Side-chain choices in a minibinder against a Methanosphaera protein

How can a small protein cover a patch of exposed phenylalanines while also suiting the charged and polar groups around it? That is the problem posed by this site on the pyridoxamine 5'-phosphate oxidase N-terminal domain-containing protein from an unclassified Methanosphaera.

Target sequence: MDEEVKKIFTEQTWFVATMGDEPNVVPIGFKMVEDDGTMVIADVAMNTTRKNLMDNGLIAVTVCDPETKKAYMAKGKVTFFEEGELVDGLNKFAEEQGFPFRAKGAATFKPTAVLAKHPGPDNDKEIEWI

Starting 81-residue minibinder: SASGLSEAQILMIGAYSKKQLRWYRAMLKDGSSSEEEAEEFRRNLLAHVKNAAKNVQAVDKIDAETQEIIDELKDIIAELS

Predicted structure:
Amino acid sequence: MDEEVKKIFTEQTWFVATMGDEPNVVPIGFKMVEDDGTMVIADVAMNTTRKNLMDNGLIAVTVCDPETKKAYMAKGKVTFFEEGELVDGLNKFAEEQGFPFRAKGAATFKPTAVLAKHPGPDNDKEIEWI
Amino acid sequence: SASGLSEAQILMIGAYSKKQLRWYRAMLKDGSSSEEEAEEFRRNLLAHVKNAAKNVQAVDKIDAETQEIIDELKDIIAELS
């Protein structure tokens, strides 16, 4: 796993693209990258995003580091959980930290590709992601 | 577990605290919030970051990355105090 890219995905807001009849893109803040590279998104206030993910599971996530201007995209197909250990664990974490938000569901995926998406020689290069 | 916060959880705690500090600084700079609203936000954020620092410091092993987050949280506490 590229630790610099993992850090960017950990620290920056995720702009999450999904597909329905139209494209949909929203910012997501309650999210994590697990040690095995699994990407986790809490469903705090999703509407169209939730519908699209439940209909087809297709997701793209983009991040940009405002200091370096480096940008990345992760793509995959989610598994959506409306309840269970993942959702309970996200909410226990939020409660223990005093966060004002809660998950009513969660989406997880292992990226099928992580790509650099910034101008220059690295653009469209695949990032090592395990 | 609470005593075994994952690396991802520790990083999220740090990122959230920094985001909230930026929000507070914006409240002061732009002047759109009342003094009372800004003070309430400051008190609540200070309490939150103190709790966050306590939780991160309680992990079984503090590596260099975790220590960096602890130091950042302490800097935020100092600014808000």

None of these binders has been made or tested, and all structures and binding effects are computed. Each variant is built on the current lead, the best design so far, and compared with it.

Binder E7, in helix 1, lies near the similarly charged target D35. Is the E7K variant an improvement over the starting design?

Prediction: Yes, a large improvement, and E7K is carried forward. The lysine hardly reaches target D35, so the gain probably owes more to removing repulsion than to making a new contact.

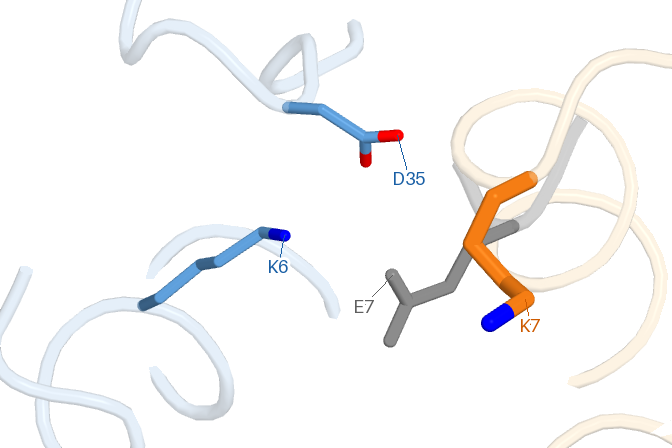
E7K beside target K6 and D35, with the old side chain gray, the new one orange and target residues blue. Each close-up shows one of several predicted models, with close polar atoms joined by dashes; only those that persist from model to model count as bonds in the text.

Binder Q9, in helix 1, rests against target F93. If Q9W were made, would binding suffer?

Prediction: Yes, binding is expected to suffer badly, and Q9 stays. The variant has no reliably modelled bound arrangement. Tryptophan may be too bulky here, but there are no contacts to confirm that.

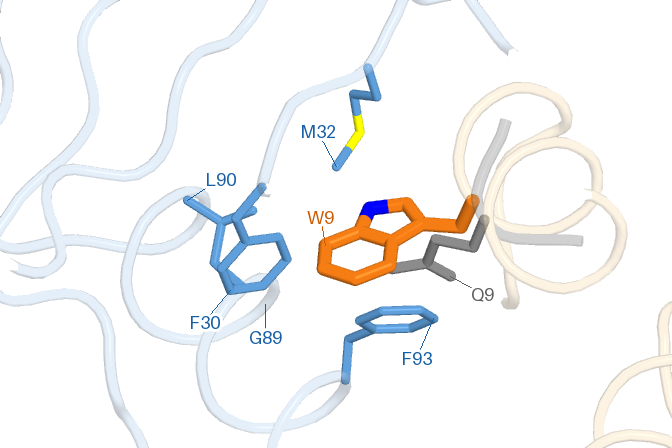
Q9W with target F30, M32, L90 and F93.

Binder A52, in helix 2, only grazes target Q97. Does binding survive A52R intact?

Prediction: Yes, and modelled binding improves greatly, so A52R joins E7K. The arginine lies against target Q97 and F99 and hydrogen-bonds to the backbone of Q97 and G98. Binder Y16 gains contact with target P100, while binder H48 shifts from target F99 to G98. Binder H48 and N55 each lose a hydrogen bond to the target backbone. Arginine's reach and hydrogen-bond donors probably more than repay those losses.

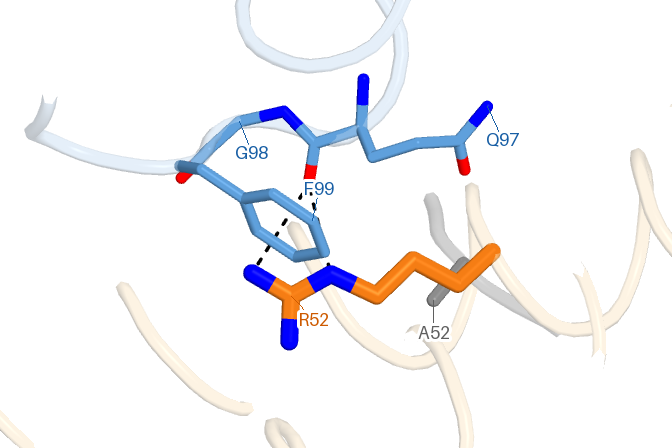
A52R with target Q97, G98 and F99.

Binder H48, in helix 2, now touches target G98. In which direction does H48F shift affinity?

Prediction: Downward; predicted affinity drops sharply, and H48 stays. Phenylalanine touches target G98 and F99, and a few contacts form elsewhere. However, binder Y16 leaves target P100, binder R52 leaves target F99, and binder N51 loses its hydrogen bond to the target E96 backbone. The larger ring seems to unsettle its neighbors.

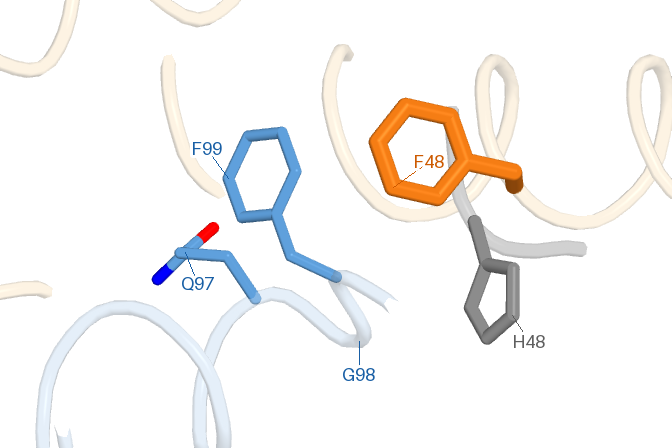
H48F with target Q97, G98 and F99.

Binder Y16, in helix 1, lies against target F99, P100 and F101. Is there reason to worry that Y16L might wreck binding?

Prediction: Yes, binding is predicted to worsen greatly, and the change is dropped. The binder can no longer be placed with confidence. Leucine plausibly cannot cover this loop as a broad aromatic ring does.

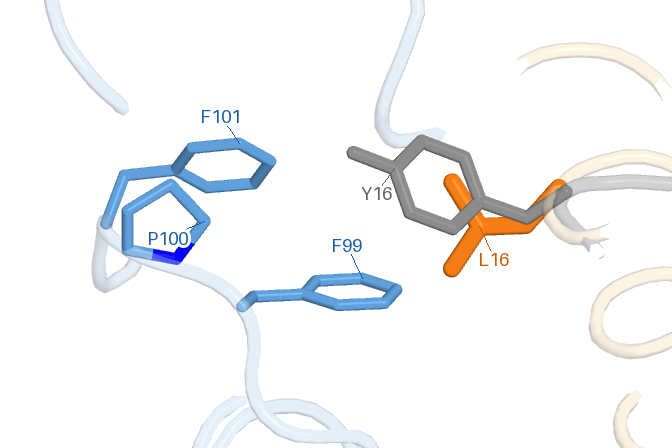
Y16L with target F99, P100 and F101.

Binder Q9 still contacts target F93. Is the Q9M variant an improvement over the current lead?

Prediction: No, it is a large step backward, and Q9 stays. No dependable model of the complex emerges to explain why. Methionine is close to glutamine in size, so bulk alone is unlikely to account for both this result and Q9W; the polar amide may matter.

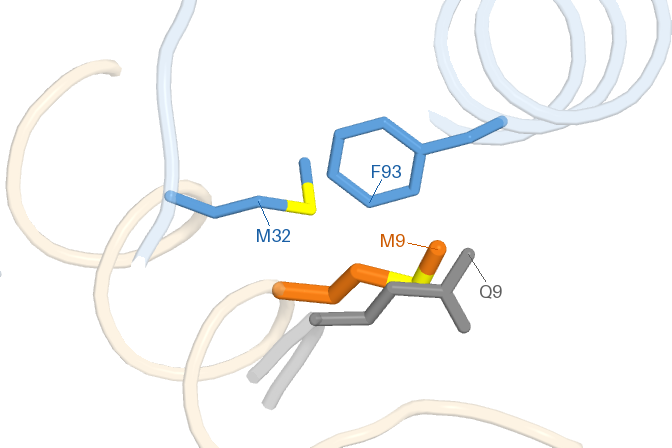
Q9M with target M32 and F93.

Binder K18, in helix 1, forms a salt bridge with target E11. If K18I were made, would binding suffer?

Prediction: Yes, computed binding suffers, and K18 stays. Isoleucine makes no lasting target contact, and binder A15 also loses touch with target E11. The missing charge pair is the likely cost.

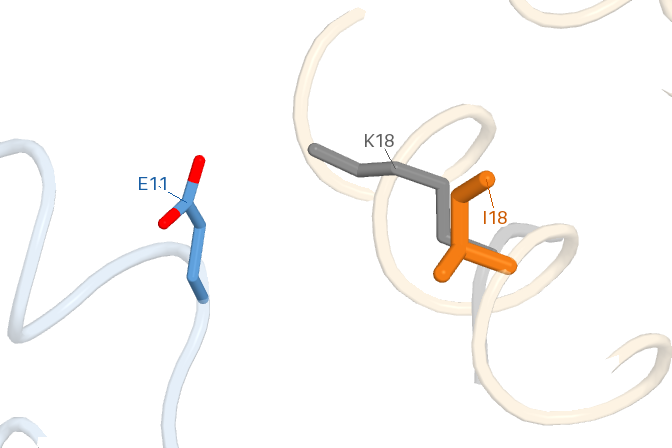
K18I with target E11.

Binder Q9 sits against target F93 in a current lead that now includes R52. Does binding survive Q9W intact in this setting?

Prediction: No, it is expected to weaken severely, and the change is dropped. Again the binder's placement is uncertain, suggesting that the arginine's added contacts cannot offset replacing this glutamine.

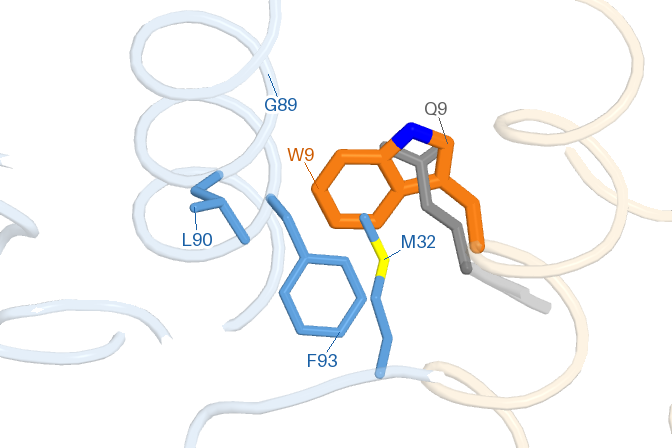
Q9W with target M32, G89, L90 and F93.

Binder R52 touches target Q97 and F99 and hydrogen-bonds to the backbone of Q97 and G98. Which way does R52F shift affinity?

Prediction: Downward; computed affinity falls steeply, and R52 stays. The ring still touches target Q97 and F99 but cannot make the hydrogen bonds. Binder M12 and Y16 also lose target F101, and Y16 loses target P100. Filling this space is apparently not enough without polar bonds to the backbone.

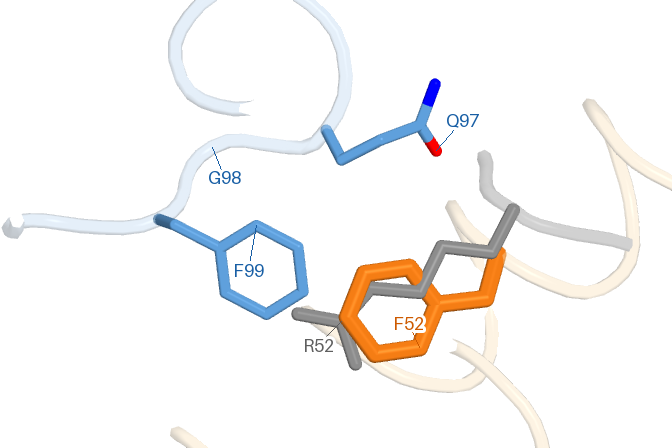
R52F with target Q97, G98 and F99.

Binder N55, in helix 2, hydrogen-bonds to target Q97. Should we worry that N55Y might wreck binding?

Prediction: Yes, binding is predicted to be much worse, and N55 stays. Tyrosine leans on target E96 and Q97 but loses the hydrogen bond. This polar edge seems better served by a small amide than by a large ring.

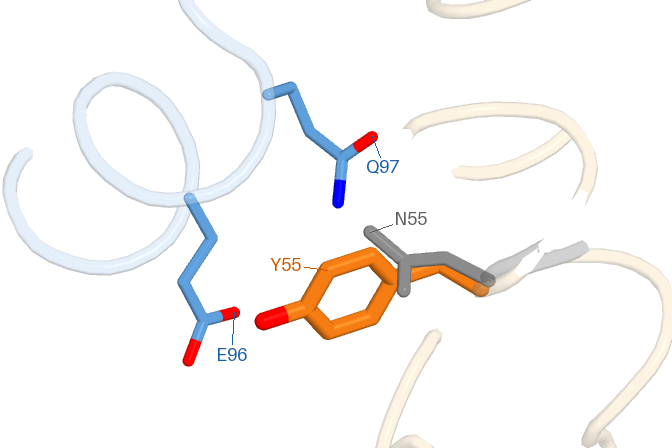
N55Y with target E96 and Q97.

Binder L11, in helix 1, just brushes target K6 and T10. Does the L11R variant improve on the current lead?

Prediction: No, it is on par, and L11 stays. Arginine forms a salt bridge with target D35 but also lies against the positive target K6. Attraction and repulsion may roughly cancel.

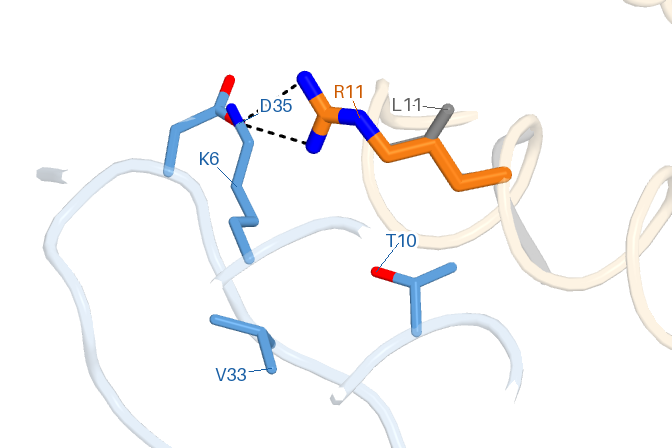
L11R with target K6, T10, V33 and D35.

Binder M12, in helix 1, nestles among target F30, M32, F93, F99 and F101. If M12F were made, would binding suffer?

Prediction: No, modelled binding actually improves, and M12F is carried forward. Phenylalanine keeps the same partners, while binder Q9 gains target M32 and binder A15 loses target E11. A rigid aromatic ring probably fills this phenylalanine-rich pocket better than flexible methionine.

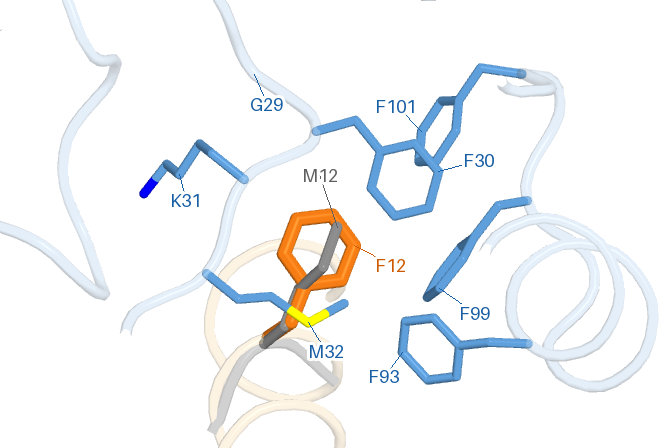
M12F with target F30, M32, F93, F99 and F101.

Binder F12 now contacts that same cluster of target residues. Does binding survive F12L intact?

Prediction: No, predicted binding weakens greatly, and F12 stays. Leucine misses target F101, and binder Q9 loses target M32. Both methionine and phenylalanine can extend to F101, so reach appears to matter as well as hydrophobicity.

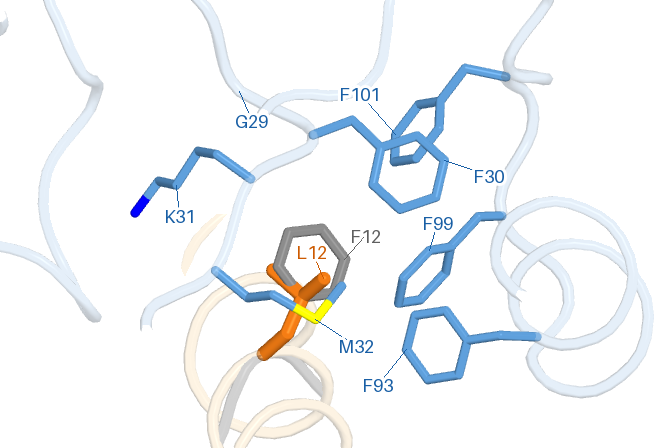
F12L with target F30, M32, F93, F99 and F101.

Binder Q20, in helix 1, has no persistent contact with the target. In which direction does Q20E shift affinity?

Prediction: Neither; predicted affinity is about the same, and Q20 stays. Glutamate also finds no partner, which probably explains the tolerance. Binder Y16 loses contact with target P100 at no evident cost.

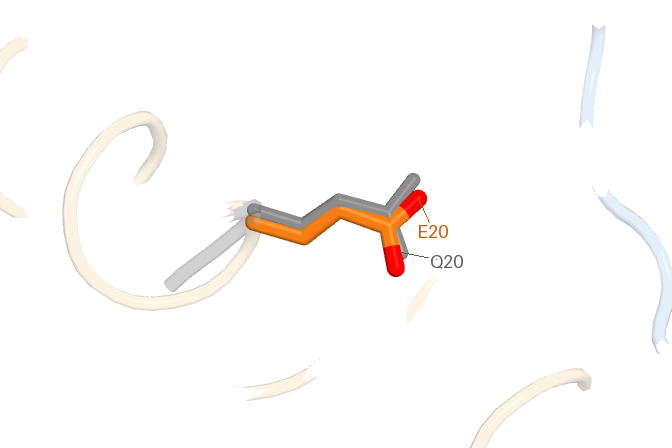
Q20E, with no target residue close enough to be drawn.

Binder L11 rests on target T10 now that the current lead carries F12. Is there cause to worry about L11R here?

Prediction: No, it seems to leave modelled binding alone, and L11 stays. Arginine keeps the contact with target T10 and pairs with D35, but the nearby target K6 may again cancel the benefit.

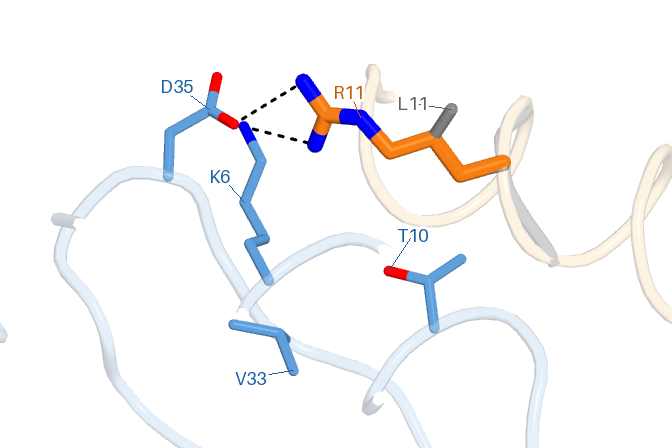
L11R with target K6, T10, V33 and D35.

Binder L5, in the loop before helix 1, touches target F93. Is the L5W variant an improvement over the current lead?

Prediction: No, it is a large step backward, and L5 stays. Tryptophan touches target F93 and Q97, binder I13 gains target F99, and binder E68 forms a salt bridge with target K7. Yet binder F12, Y16 and H48 lose target F101, P100 and G98, respectively. The large ring may nudge the binder out of its seat in the pocket.

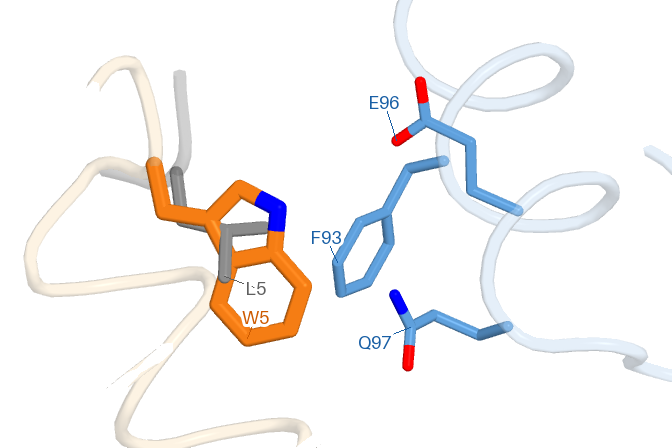
L5W with target F93, E96 and Q97.

The best design overall combines E7K, A52R and M12F. It is predicted to bind far better than the start, and its interface is modelled with confidence.

Final sequence: SASGLSKAQILFIGAYSKKQLRWYRAMLKDGSSSEEEAEEFRRNLLAHVKNRAKNVQAVDKIDAETQEIIDELKDIIAELS

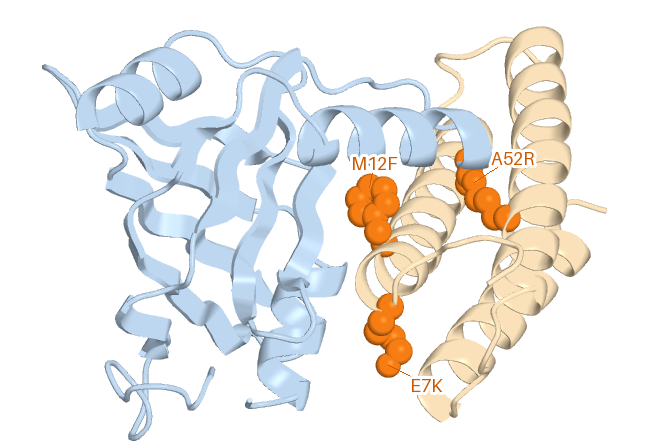
The whole final complex, with the target pale blue, the binder pale orange and the side chains that differ from the start as orange spheres.

For this target, the predictions favor an aromatic center on binder helix 1. Phenylalanine at position 12 reaches across the pocket formed by target F30, M32, F93, F99 and F101, and tyrosine at 16 covers the target loop from F99 to F101. Beside target F93, they favor keeping binder L5 and Q9.

Around that center, they favor polar groups on helix 2: arginine at 52 and asparagine at 51 bonding to the target backbone, asparagine at 55 bonding to target Q97, and histidine at 48 beside target G98. Lysines at binder positions 7 and 18 suit the acidic target D35 and E11, while the changes tried at binder positions 11 and 20 make little difference.

The predictions argue against a negative charge near target D35, leucine at binder position 12 or 16, tryptophan at 5, and hydrophobic or bulky aromatic replacements at 9, 18, 48, 52 or 55. Extra contacts at the edge appear to be a poor trade when they cost a hydrogen bond or disturb the aromatic center.